Substitutions in a minibinder against a RelE/StbE family toxin

A phenylalanine, flanked by acidic residues along a helix, marked the binding site on the target, a bacterial RelE/StbE family addiction module toxin. A 94-residue minibinder faced it with its first and fourth helices. All structures and binding effects described here were computed, and none was measured.

Target sequence: MKLEWTGFALADRDAIFDFIEVDSPRSAVFVDDAVKEQVQQVLLFPESGRPGRVIGTRELVVRNLPYVIAYRVSDGVVRILRVLHTAQQWPDDLPH

Starting binder: SPAERGFRPERVDSALRRLFARLIINNPGISEDTIDAFVRRVRDALFAARPGSADEAEELLRGLKPLRANFGLSGPADAAAFEDLIEDVRQAYQ

This is the structural model for those sequences.
Amino acid sequence: MKLEWTGFALADRDAIFDFIEVDSPRSAVFVDDAVKEQVQQVLLFPESGRPGRVIGTRELVVRNLPYVIAYRVSDGVVRILRVLHTAQQWPDDLPH
Amino acid sequence: SPAERGFRPERVDSALRRLFARLIINNPGISEDTIDAFVRRVRDALFAARPGSADEAEELLRGLKPLRANFGLSGPADAAAFEDLIEDVRQAYQ
């Protein structure tokens, strides 16, 4: 399995880090590391996420944190589409 | 965005902010100004070169890795933080 991040998912990761870092650099690093670790678990176990809101996608909650990884598995590639806070309004569409 | 051939300034700056945060956490005995000076030297090199590919960016960054010693940032955790920077910058070219 190969791992890819969409530009939107990388932007989500940046925004999450920047938002938390204002209050706590330690917490920002902890959350960023937790997201990366959860992404590695998706790579190992691509079926671990639930069927996503958008057809053909899957979703996995980052353990003990209010973040959801939206991803797609196709042709031996896991593509991270978005990383969204669970309280966020879900976007109308997901990247391909 | 400008038709850059892979160099993404905003993503590189985000990676550098992550490096700064990690170095601060790793080094409570080193002033933030010293760590900022190191990160700024790395930033200036990247922005001056504007490497056109992930491989060129990595090569440049690996050449800068020894600079950590001039700032007292030579510990294993600091080396790991610099490897994270390399990976984050490579991802900016995706």

Each variant was made from, and compared with, the parent sequence, meaning the best binder up to that point.

1. R11L replaced a first-helix arginine that contacted target G7 and L10 and formed a salt bridge with D14. Predicted binding was reduced. Leucine kept only the L10 contact, so losing the charge pair and a hydrogen bond to the G7 backbone was the likely cost.

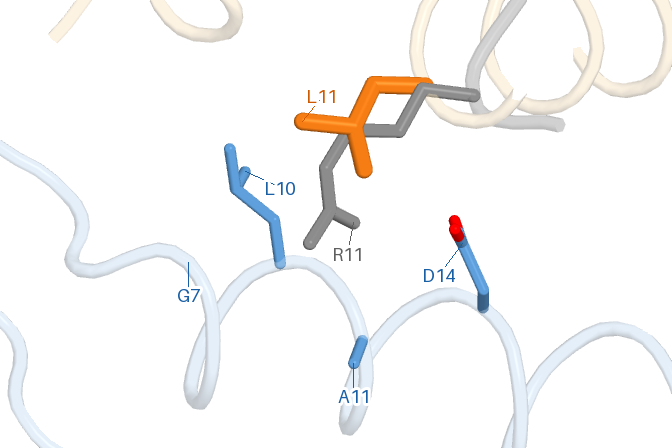
R11L beside target G7, L10, A11 and D14, with the old side chain gray, the new one orange and target residues blue. Dashes in these pictures mark polar contacts in a single prediction; only those that persist from model to model count as bonds in the text.

2. F20R changed a first-helix phenylalanine that had no lasting target contact. The modelled interface improved, and R20 was carried forward. Arginine only grazed target E21, but a positive charge may have suited this acidic neighborhood.

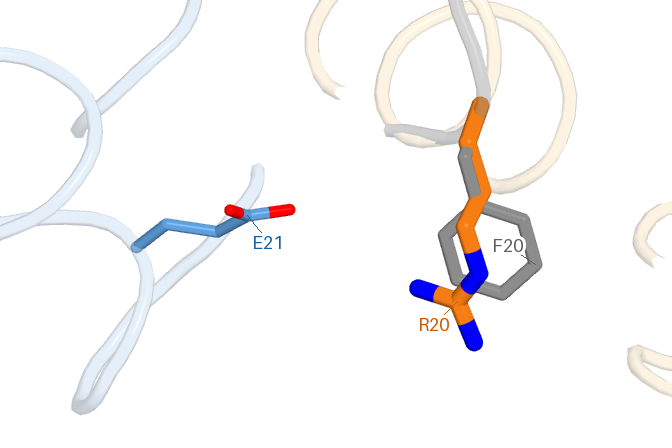
F20R with target E21.

3. S14G removed a first-helix serine hydrogen-bonded to target D14, and D84I a fourth-helix aspartate paired with target K36. Together they were computed to be favorable, and both entered the parent sequence. The new residues merely brushed those partners, while binder R11 gained contact with target A11 and binder Q91 lost target L10. These contacts did not readily explain the gain, and neither substitution was tested alone.

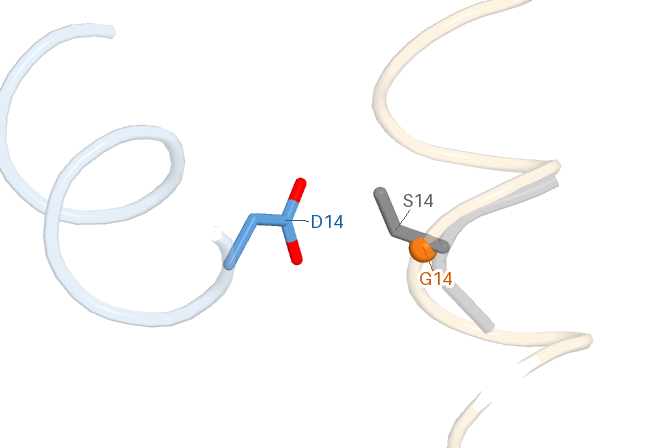
S14G with target D14.

4. I84H exchanged the new isoleucine, which lay at the edge of target K36. It was predicted to diminish binding. Histidine hydrogen-bonded to K36, but binder R11 and R22 lost their salt bridges to target D14 and D32, respectively, probably outweighing the new bond.

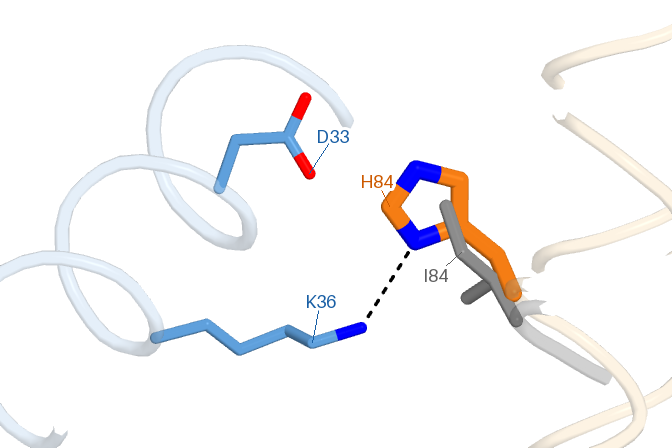
I84H with target D33 and K36.

5. A21Y and I25Q altered first-helix residues resting on target F17 and on target R26 and V29, respectively. Predicted binding was greatly reduced. The complex could not be modelled reliably, leaving no contacts to interpret; crowding by tyrosine or lost nonpolar packing might have been responsible.

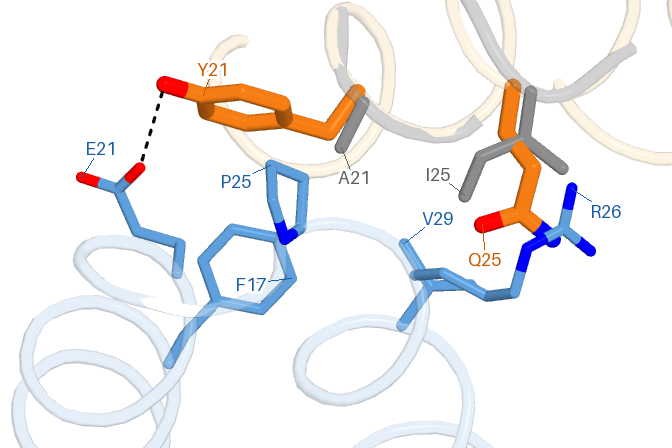
A21Y and I25Q with target F17, E21, P25, R26 and V29.

6. R20V replaced the arginine near target E21, and A21M the alanine against target F17. The modelled interface deteriorated sharply. Valine made no stable contact, methionine reached target F17, E21 and P25, and binder R11 lost target A11 and D14. Extra bulk may have shifted the helix, although the missing charge could also have mattered.

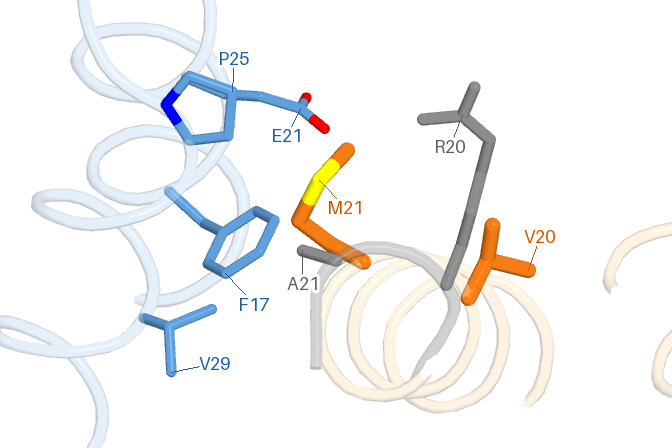
A21M and R20V with target F17, E21, P25 and V29.

7. I25V shortened the side chain lying on target R26 and V29, while D88G removed a fourth-helix aspartate paired with target R13. The combination was computed to be strongly unfavorable. Valine touched target P25 and R26 but missed V29, and glycine offered R13 nothing. Either loss could have contributed, as could glycine's tendency to loosen a helix.

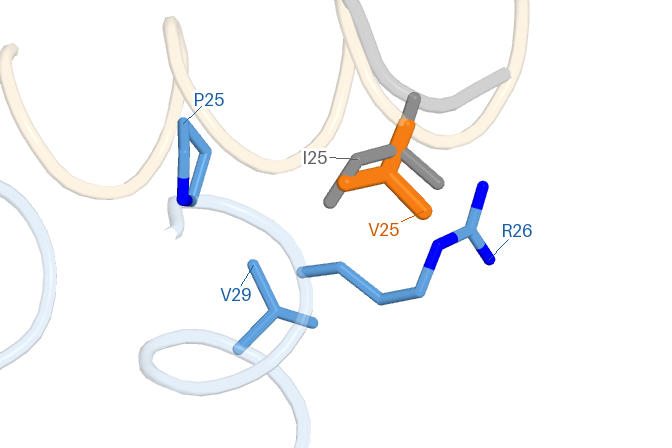
I25V with target P25, R26 and V29.

8. R8K changed a loop residue that skimmed target G7, and Q91L a fourth-helix glutamine that touched target W5 and hydrogen-bonded to R13. Predicted binding improved, and both were retained. Lysine had no consistent partner, whereas leucine settled against target W5 and L10. Covering this nonpolar patch was a plausible reason, though the two effects were not separated.

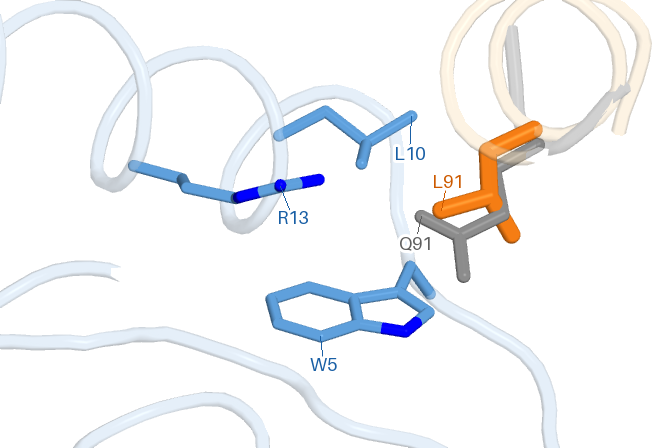
Q91L with target W5, L10 and R13.

9. D88E lengthened the acid paired with target R13. Predicted binding was essentially unchanged, and the parent sequence kept D88. Glutamate bridged to both R13 and K36 of the target but approached its D32, whose partner switched from binder R22 to R18. Added attraction and repulsion may have cancelled.

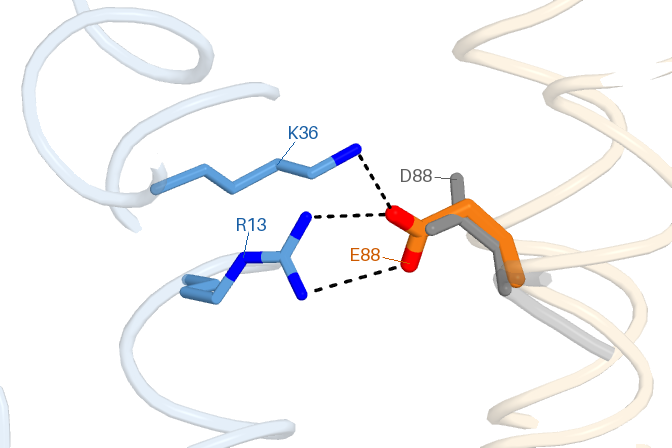
D88E with target R13 and K36.

10. D33E affected a residue in the binder's second helix that did not engage the target. The computed effect was neutral, and the substitution was not kept. Glutamate likewise found no partner.

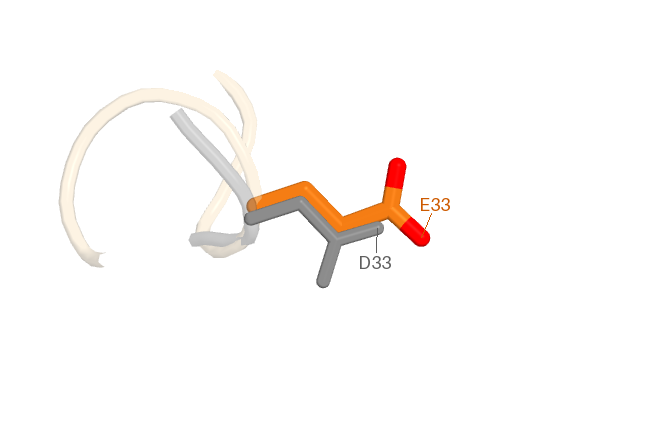
D33E, with no target residue close enough to draw.

11. E10N neutralized a first-helix glutamate on the fringe of target D14. The modelled interface was about as good as before, so the parent sequence stood. Asparagine made equally marginal contact, suggesting that charge mattered little here.

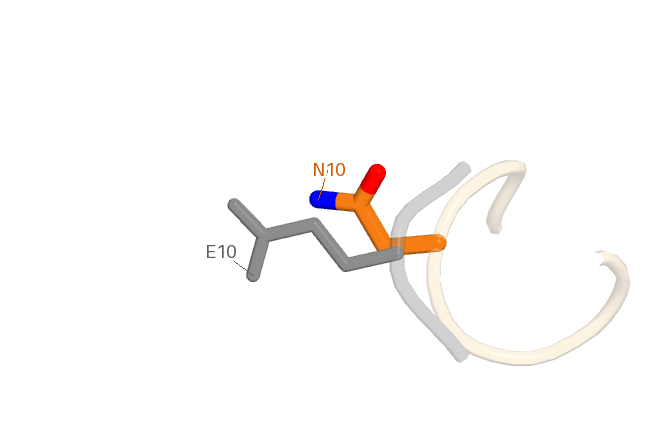
E10N, with no target residue near enough to show.

12. R17Y replaced a first-helix arginine salt-bridged to target D18, and R20W the arginine beside target E21. The pair was predicted to diminish binding severely. Tyrosine lay against target F17 and hydrogen-bonded to E21, which tryptophan scarcely reached. These contacts apparently could not make up for removing two positive charges from an acidic surface.

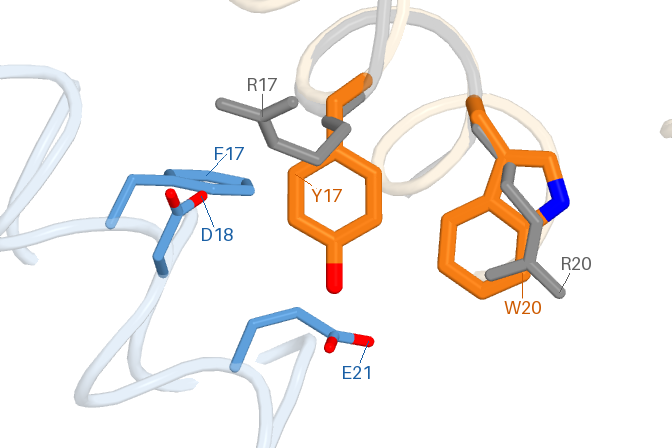
R17Y and R20W with target F17, D18 and E21.

13. E4D shortened a loop residue with no regular target partner, and A92K replaced a fourth-helix alanine lightly touching target L10. This variant was computed to be unfavorable. Binder D4 stayed unengaged, while K92 paired with target D14 and binder R11 lost its contacts with target L10, A11 and D14. The lysine may have displaced a better-placed arginine.

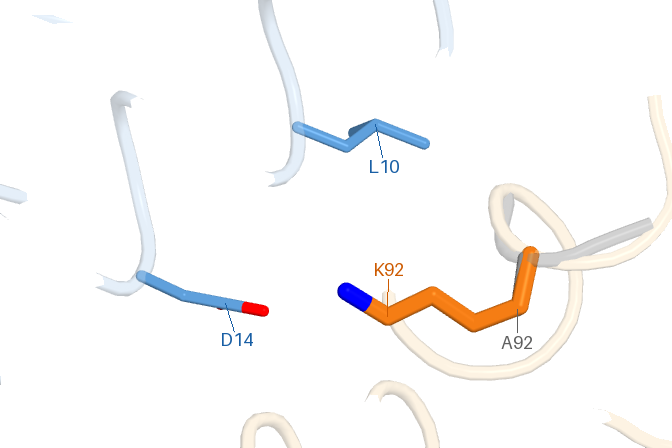
A92K with target L10 and D14.

14. R22Y changed a first-helix arginine that lay on target V29 and paired with D32 and D33; I25Q changed its neighbor on target R26 and V29. A large reduction in predicted binding followed. Tyrosine kept V29 and hydrogen-bonded to D33, glutamine made only glancing contact, and binder R11 lost its bridge to target D14. Lost charge pairing and weaker packing were both plausible causes.

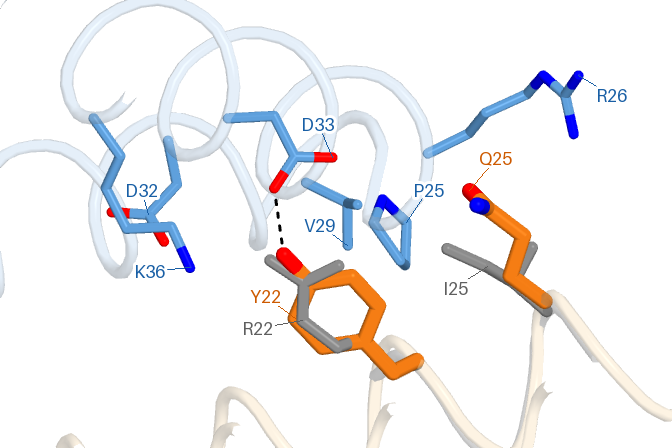
R22Y and I25Q with target P25, R26, V29, D32, D33 and K36.

15. R18Y replaced a first-helix arginine that rested against target R13 and F17 and paired with D14. The modelled interface deteriorated markedly. Tyrosine preserved that packing and hydrogen-bonded to D14, while binder R11 lost target A11. A rigid, neutral ring was apparently a poor substitute for a flexible cation, even beside the positive R13.

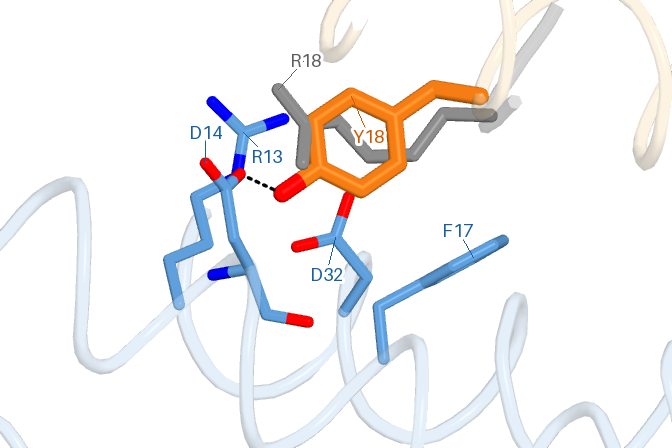
R18Y with target R13, D14, F17 and D32.

16. S1D and A79E placed acids at the binder's N-terminus and in its fourth helix, where neither original residue held a target contact. Predicted binding stayed about level, and neither was adopted. Both acids also lacked partners, consistent with positions outside the interface.

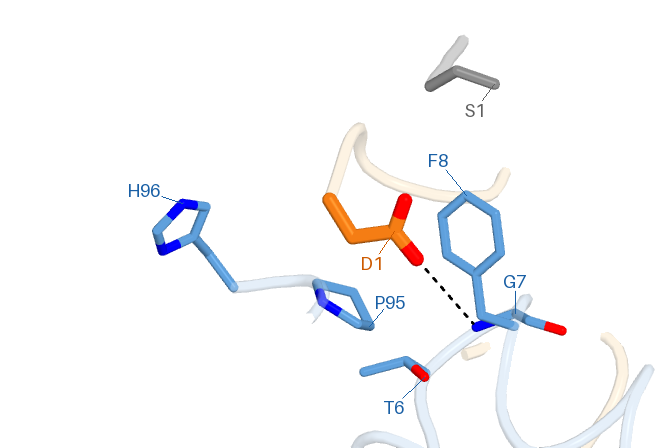
S1D, with the old binder laid onto the new pose, and target T6, G7, F8, P95 and H96.

17. A21G removed the methyl group against target F17, and I25L rearranged the side chain on target R26 and V29. Together they were predicted to diminish binding. Leucine kept both partners, whereas glycine lost F17 and only brushed V29. The missing methyl, a more flexible helix or leucine's different shape could each have played a part.

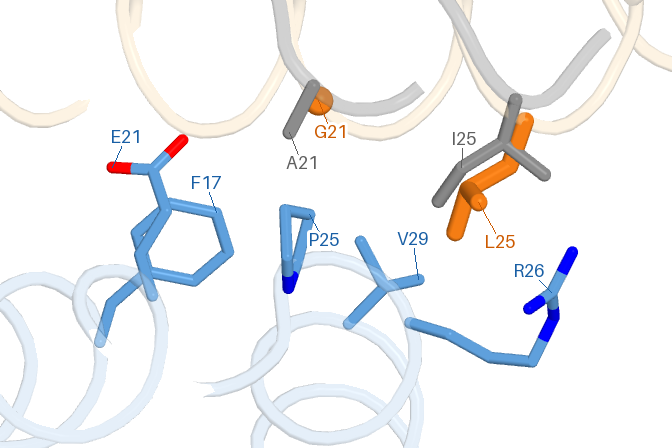
I25L and A21G with target F17, E21, P25, R26 and V29.

18. E10D shortened the glutamate at the margin of target D14. No appreciable change in binding was computed, and E10 was retained. Aspartate remained peripheral, which probably explained the tolerance, although binder R11 lost contact with target A11.

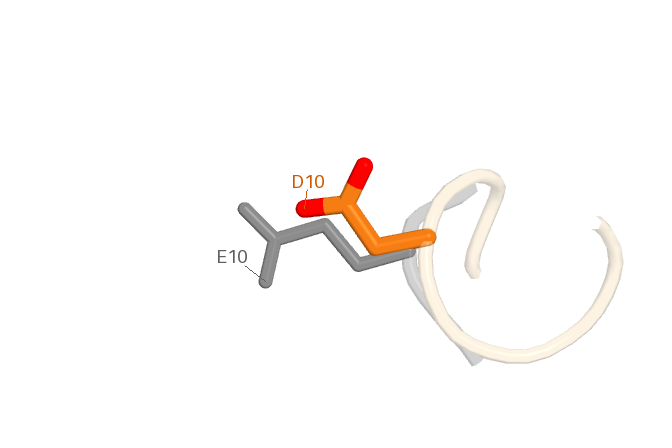
E10D, with no target residue within drawing range.

The best design overall was variant 8, carrying R8K, S14G, F20R, D84I and Q91L. Its predicted binding was greatly improved over the start, and its interface was modelled with confidence.

Final binder: SPAERGFKPERVDGALRRLRARLIINNPGISEDTIDAFVRRVRDALFAARPGSADEAEELLRGLKPLRANFGLSGPADAAAFEILIEDVRLAYQ

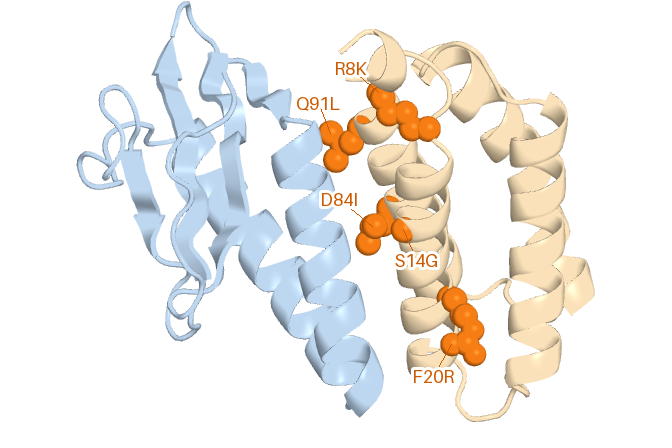
The final complex, with the target pale blue, the binder pale orange and side chains that differ from the start as orange spheres.

The predictions favored a positively charged first helix facing the target's acids: binder R11 and R18 on target D14, R17 on D18, and R22 on D32 and D33. Single substitutions supported the need for R11 and R18, whereas R17 and R22 were changed only in combinations. Arginine was also preferred to phenylalanine at binder position 20, despite little direct contact.

For packing, the favored binder kept a small A21 against target F17 and a branched I25 against target R26 and V29, although these too were varied only in pairs. Its fourth helix supplied an acid at position 88 for target R13, with aspartate and glutamate about equivalent, and a nonpolar L91 for target W5 and L10. The models argued against trading the interface arginines for neutral residues, against combinations that resized binder position 21 or made position 25 polar, and possibly against adding a lysine that competed for target D14. New hydrogen bonds did not rescue predicted binding in variants that gave up established salt bridges.